A histidine, set on a strand among threonine, phenylalanine and several basic side chains, marks the site addressed here on the RNA 2',3'-cyclic phosphodiesterase from Oceanobacillus. The binder is a 68-residue miniprotein. All structures and effects on binding described below are computed predictions, not laboratory measurements.

Target sequence: MSHYFIGIQVKPELAKQLSEWQINLKNQLPYKQWASRPDFHITLVFLGDVDEKLLHALQSKLSSATAAYSVFDIKRTALGTFGNQQQPRVLWMGIENNPILNQLQKQVVQICESIGYNREKRAYTSHITIAKKWANHDNFLTEKIWNDILDNTPDLDDIFKVDAIHLYKVHPASNPKYEIVQSFPLS

Starting binder: DENEPTYYLAKLKNGDYAAVMEKNGVKYELAELRPEEAANPEIFLPILNAAKDEDLSDFDILEDSELQ

Folding the sequences together gives this model.
């Protein structure tokens, strides 16, 4: 079975800027995996295993839902982490709370539930993953390192347009990992 | 509940360990740990506990071919 998720692709301008910043971040942070430039995204719903027979119904429902949304803007915020604070598993760029994004994400969750997926035990936190899997357990993310990274944040685009959502297929052994199998434009 | 995730350590073929979350038959790799880290609850328990509220898309899928 194949793994899928629904998400928003990061626009080329910000993706380029994040990719260039990763060059410097790699010198300071021992992550095993760094997101490839084409792979930067904001996840709405992670589906996991999907029976390909159900993909048609999912795609039809997503097309109908997104046609009701106008294109809107979202704003990135700042770096954050998930996991152990001294050796965080995930480094991410945050997304400012946005009522339209929250509404869209909730509706996408409801669509996925209608085809039998999604256990909603988690709070949704919109973010763009930059790196994951802290690789050197002898090294720690100190306050000094963190503050240096924040002080040297490059000039990044902070607002970008959401004009589509995408169904992604995951290729775990590939780089880039994520294939857009269908796009669902907003109006 | 069979749909609830389970958390454990698994030995990798390379001699290290993975901290694993398993949900619906899929194994997600939370971390790769050296043997001395896998033996130390002060290291691996915070990793397992932090994973409970994290987005599944941020976990790598651990393939059976990597396990011993």
């Amino acid at each position: 079975m194949s793994h899928y998720f629904i998400g928003i692709q990061v626009k080329p301008e910000l993706a380029k800027q994040l990719s260039e910043w990763q060059i410097n971040l790699k010198n300071q942070l021992p992550y095993k995996q760094w997101a490839s430039r084409p792979d930067f995204h904001i996840t709405l719903v992670f589906l996991g295993d999907v029976d390909e027979k159900l993909l048609h119904a999912l795609q039809s429902k997503l097309s109908s839902a997104t046609a009701a949304y106008s294109v809107f803007d979202i704003k990135r915020t700042a770096l954050g982490t998930f996991g152990n604070q001294q050796q965080p598993r995930v480094l991410w760029m945050g997304i400012e709370n946005n009522p339209i994004l929250n509404q869209l994400q909730k509706q996408v969750v409801q669509i996925c539930e209608s085809i039998g997926y999604n256990r909603e035990k988690r709070a949704y936190t919109s973010h763009i993953t930059i790196a994951k899997k802290w690789a050197n357990h002898d090294n720690f993310l100190t306050e000094k390192i963190w503050n240096d990274i924040l002080d040297n944040t490059p000039d990044l685009d902070d607002i970008f347009k959401v004009d589509a959502i995408h169904l992604y297929k995951v290729h775990p052994a590939s780089n880039p990992k994520y294939e857009i199998v269908q796009s669902f434009p907003l109006s | 509940d069979e749909n609830e995730p389970t958390y454990y350590l698994a030995k990798l073929k390379n001699g290290d360990y993975a901290a694993v979350m398993e949900k619906n038959g899929v194994k997600y790799e939370l971390a790769e740990l050296r043997p001395e880290e896998a033996a130390n609850p002060e290291i691996f328990l915070p990793i397992l506990n932090a994973a409970k509220d994290e987005d599944l898309s941020d976990f790598d899928i651990l393939e059976d071919s990597e396990l011993q």

Initially, a binder loop running from Glu54 to Ile61 supplies much of the interface. Its Asp58 hydrogen-bonds to target His127 and Thr129, its Leu56 and Ser57 rest on target Phe46, and its Asp60 pairs with target lysines. All substitutions are in the binder.

In trial 1, E29K/E37A ranks worse than the starting design. Binder Glu29 had formed a salt bridge with target Lys133, and Glu37 had leaned on target His137. The variant cannot be placed reliably, so repulsion between the lysines is only a plausible cause.

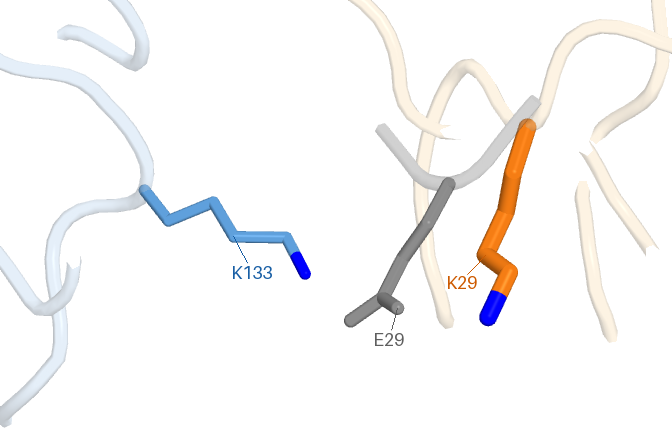
E29K beside target Lys133, with the old side chain gray, the new one orange and target residues blue. Dashes in these pictures mark polar contacts in a single prediction; the text follows the consensus of the predictions, so the two can differ.

Trial 2, K23F/E54I, strengthens predicted binding and becomes the running best. Binder Lys23 had sat near the like-charged target Arg122, whereas Phe23 lies against target Asn118. Binder Ile54 gives up the glutamate's salt bridge to target Arg89 and hydrogen bond to Gly83, but still covers both residues and Phe82, and its backbone bonds to Arg122. Binder Asn24 also gains a hydrogen bond to target Asn118. Reduced repulsion and nonpolar packing may both contribute.

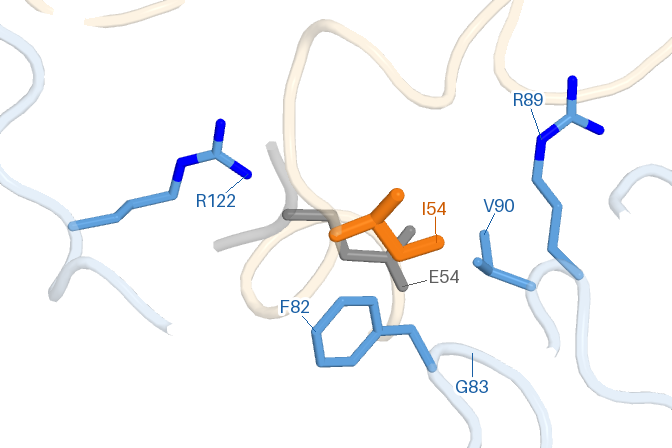
E54I with target Phe82, Gly83, Arg89, Val90 and Arg122.

With E37D, trial 3 ranks about the same and is not retained. Binder Glu37 by now only grazes target His137, and the shorter aspartate makes no lasting contact, so little seems at stake.

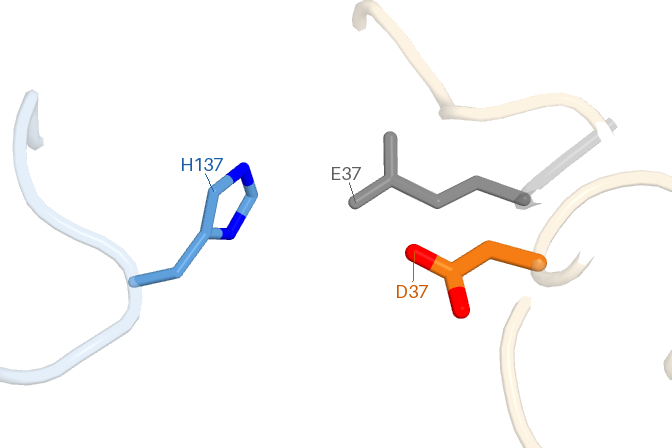
E37D with target His137.

The modelled interface deteriorates with A50G in trial 4. Binder Ala50, in the second helix, had rested on target Gly83, and the variant has no dependable pose. Glycine removes the contacting methyl group and may also loosen the helix.

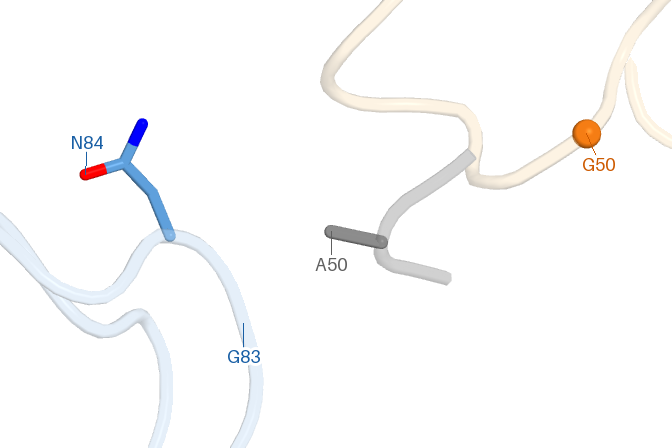
A50G overlaid on the earlier pose, with target Gly83 and Asn84.

G25Q, in trial 5, leaves predicted binding essentially unchanged and is set aside. Binder Gly25 brushes target Asp49 from a loop, and the longer glutamine finds no consistent partner.

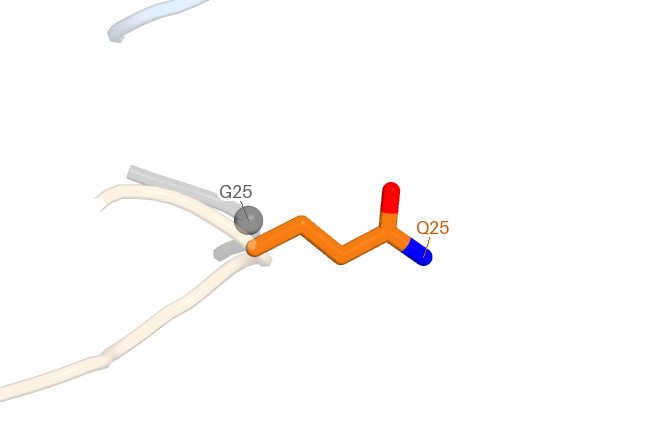
G25Q, with no target residue near enough to draw.

Trial 6 introduces N24L/D58I and ranks worse. Binder Asn24 had hydrogen-bonded to target Asn118, and Asp58 to target His127 and Thr129. Nonpolar side chains cannot make these bonds, which probably matters, although the variant's placement is uncertain and neither substitution is tested alone.

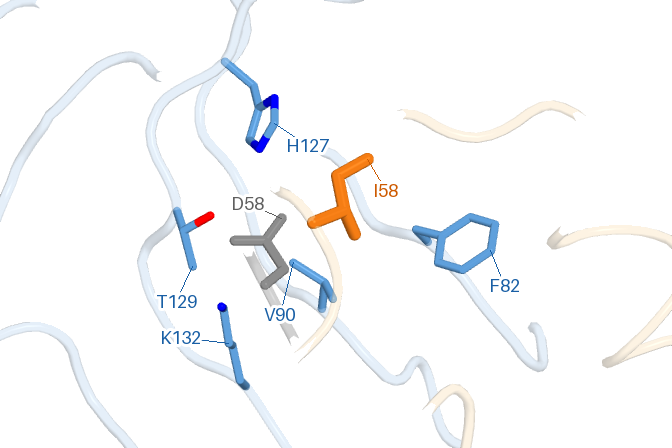
D58I with target Phe82, Val90, His127, Thr129 and Lys132.

In trial 7, L48V/D55S improves the modelled interface, and both substitutions are carried forward. Binder position 48 has no persistent target contact before or after. Binder Asp55 had pressed on target His127 close to the acidic Glu120, while Ser55 only skims target Phe82, Arg122 and His127. Relief of charge repulsion is a reasonable inference, though Val48 could act indirectly. Binder Asn3 also comes to rest on target Lys121.

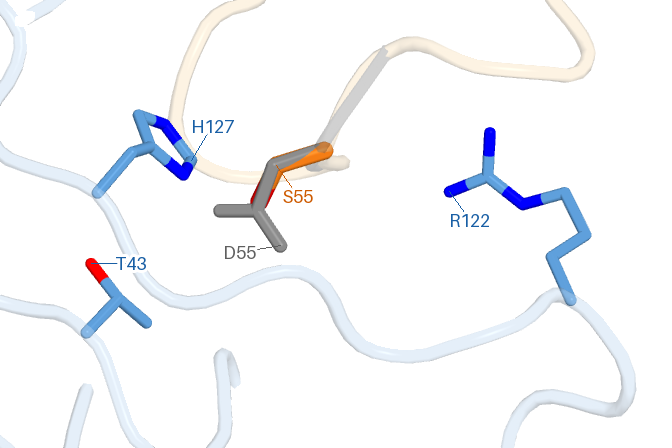
D55S with target Thr43, Arg122 and His127.

Predicted binding is far weaker with E29T/A50N in trial 8. Threonine cannot keep binder Glu29's salt bridge to target Lys133, and asparagine puts a larger, polar group where Ala50 met target Gly83. No trustworthy pose emerges, and either change could be responsible.

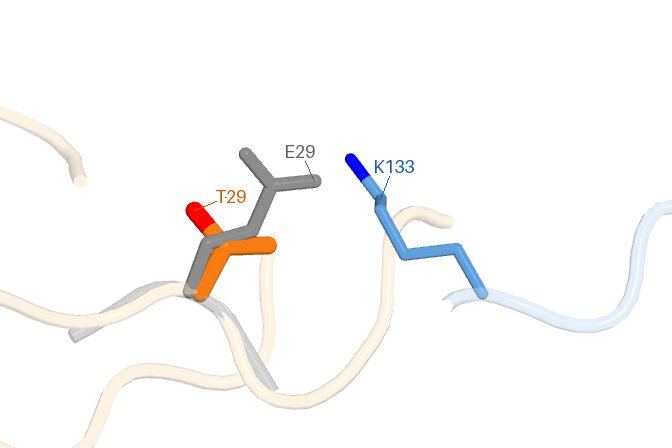
E29T overlaid on the earlier pose, with target Lys133.

Trial 9, S57G, ranks better and gives a new running best. Binder Ser57 had hydrogen-bonded to target Thr43 and lain against Phe46, whereas glycine makes only glancing contact with target Phe46 and Lys132. These reduced contacts do not explain the gain; extra backbone freedom may help the loop settle.

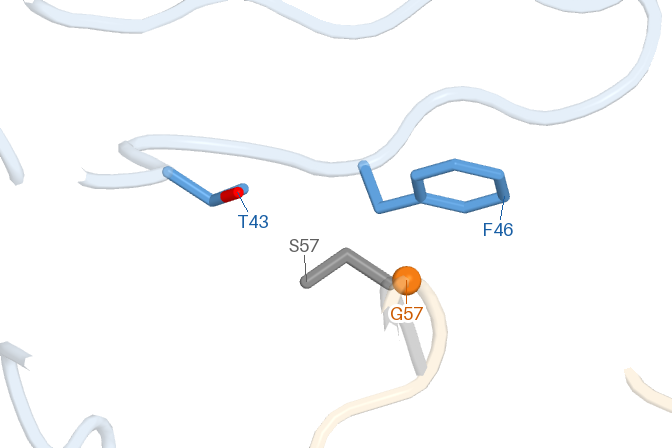
S57G with target Thr43 and Phe46.

A50D alone, in trial 10, ranks far worse. The binder's alanine had fitted against target Gly83, and the aspartate variant has no well-defined placement. In this sequence, a larger, charged group may be hard to accommodate there.

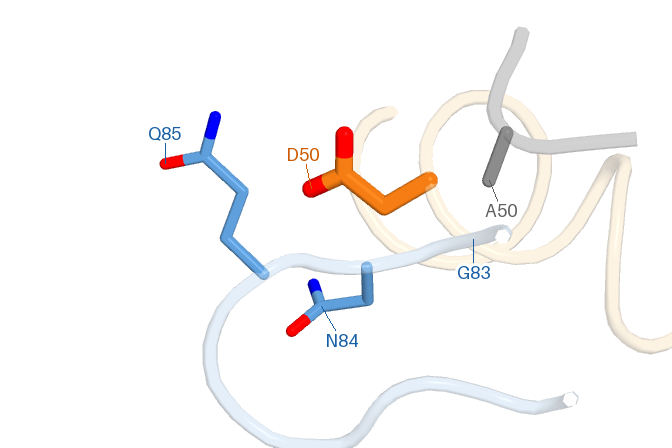
A50D overlaid on the earlier pose, with target Gly83, Asn84 and Gln85.

With E2L/L30E in trial 11, the modelled interface deteriorates sharply. Binder position 2 loses only a faint contact with target Asn118. Binder Glu30 lies against target Arg89 but lacks the backbone hydrogen bond that Leu30 made to it, and the bond from binder Lys52 to target Arg122 also disappears. A charge here may disturb the binder's strand, despite the nearby arginine.

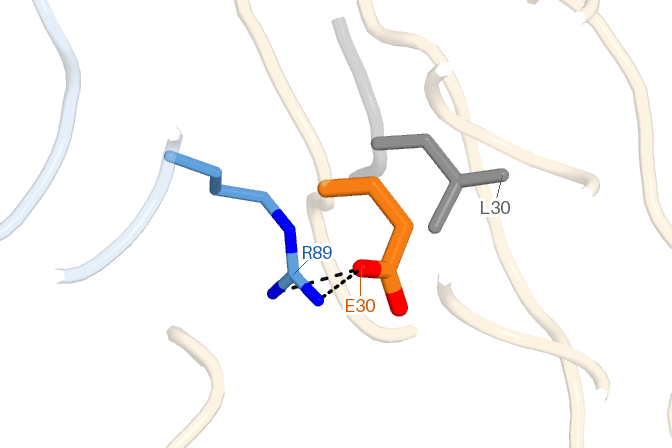
L30E with target Arg89.

Trial 12, G57H, makes predicted binding much weaker. Where glycine hardly met the target, histidine contacts target Phe5, His41, Phe46 and Tyr178 and hydrogen-bonds to His41, Thr43 and Tyr178. However, binder Leu56 leaves target Phe46 and meets Arg122. The added bulk appears to displace the loop at a cost the new contacts do not repay.

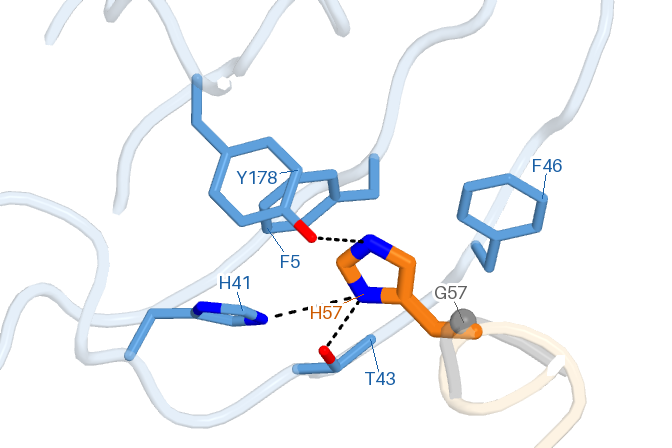
G57H with target Phe5, His41, Thr43, Phe46 and Tyr178.

F23K/V26K ranks far worse in trial 13. Binder Phe23 had lain along target Arg119 and Glu120, but lysine scarcely reaches Glu120, and binder position 26 remains peripheral. The pose shifts, breaking the salt bridge from binder Asp1 to target Lys121 and the bond from binder Asn24 to the backbone of target Asn118. Losing the ring is a likely contributor, though it is not isolated here.

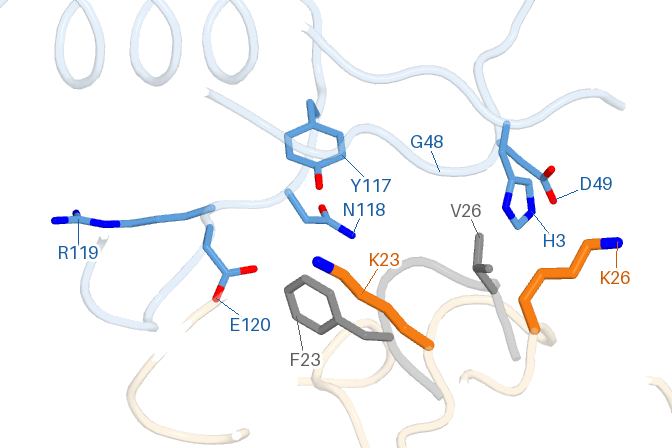
F23K/V26K with target His3, Gly48, Asp49, Tyr117, Asn118, Arg119 and Glu120.

In trial 14, F23H weakens predicted binding. Histidine keeps the contact with target Glu120 but not Arg119, and the backbone of binder Lys52 loses its bond to target Arg122. This single change suggests that phenylalanine's larger, less polar ring better suits that target loop.

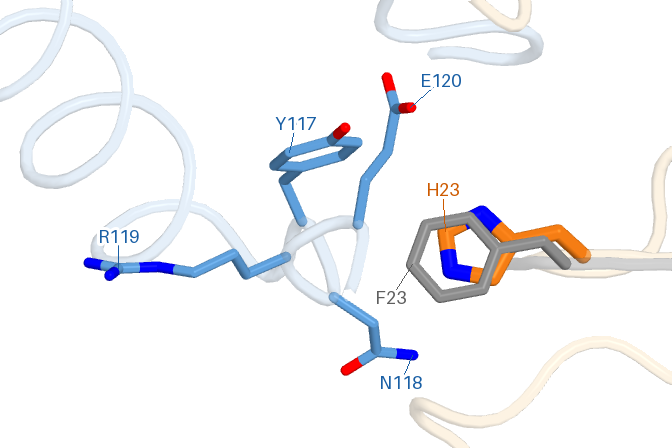
F23H with target Tyr117, Asn118, Arg119 and Glu120.

The modelled interface deteriorates greatly with K52E in trial 15. Binder Lys52 had bonded to target Arg122 through its backbone, whereas Glu52 hydrogen-bonds to target His41 and Thr43 in a different pose. Charge reversal may favor another arrangement, but the original backbone contact does not explain why.

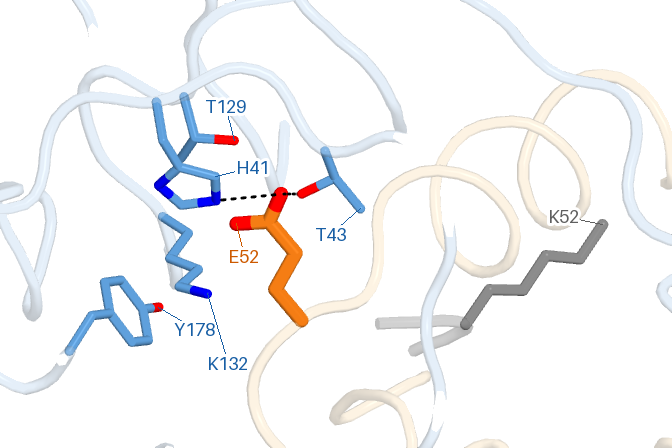
K52E, with the earlier binder overlaid on the variant's pose, beside target His41, Thr43, Thr129, Lys132 and Tyr178.

Trial 16, P46K/A50D, ranks better and becomes the running best. Binder Asp50 touches and hydrogen-bonds to target Asn84, replacing the alanine's contact with Gly83, whose backbone now bonds to binder Asp53. Binder Lys46 just reaches target Asn84, where proline had no stable contact. Since A50D alone ranks far worse on the same background, its effect depends on P46K. Removing proline may let the helix present the aspartate differently, or lysine may offset its charge.

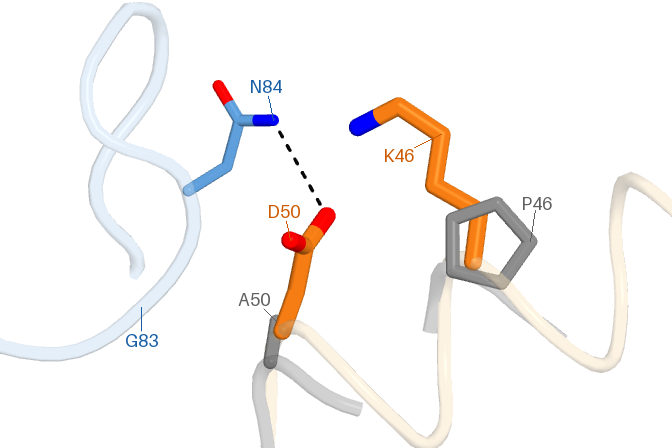
P46K/A50D with target Gly83 and Asn84.

With L56K in trial 17, predicted binding is far weaker. Binder Leu56 had spanned target Phe46 and Glu120. Lysine forms a salt bridge with Glu120 but abandons Phe46, and binder Lys52 again loses its bond to target Arg122. The ion pair seems a poor replacement for nonpolar contact with the ring.

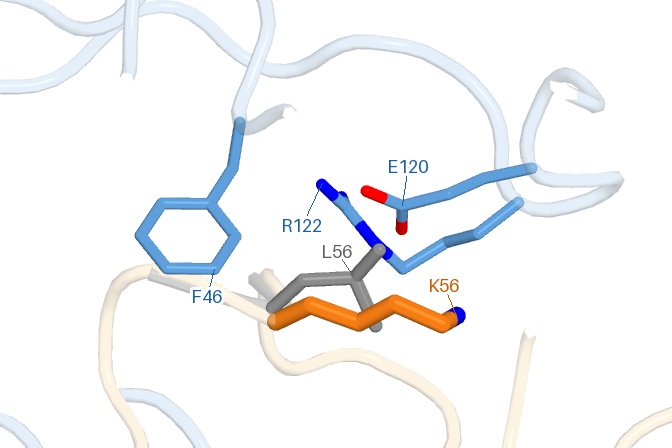
L56K with target Phe46, Glu120 and Arg122.

The overall best is the design from trial 16, carrying K23F/P46K/L48V/A50D/E54I/D55S/S57G. It ranks far better than the start, and its interface is predicted with confidence.

Final binder: DENEPTYYLAKLKNGDYAAVMEFNGVKYELAELRPEEAANPEIFLKIVNDAKDISLGDFDILEDSELQ

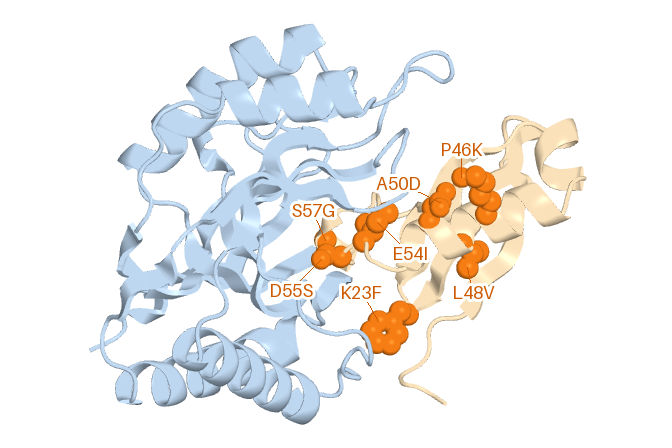
The final complex, with the target pale blue, the binder pale orange and side chains that differ from the start as orange spheres.

For this target, the predictions favor a binder loop that combines nonpolar packing with well-placed polar groups: Ile54 against target Phe82, Gly83 and Arg89, Leu56 against target Phe46, and Asp58 bonded to target His127 and Thr129. Between these they favor small, neutral residues, namely glycine at 57 and, less certainly, serine at 55. A second patch sets binder Phe23 along target Asn118 to Glu120, with binder Asn24 supplying hydrogen bonds. Binder Asp50 is favored only alongside Lys46; otherwise alanine is the best residue tried there. Binder Tyr28, Phe59, Asp60 and Ile61 also contact the target but remain untested.

The predictions disfavor histidine at binder position 23 or 57, lysine at 56 and glutamate at 52, along with paired substitutions that remove Glu29, Leu30 or the polar groups at 24 and 58. A new salt bridge or hydrogen bond appears not to pay when it costs the packing of binder position 56 on target Phe46.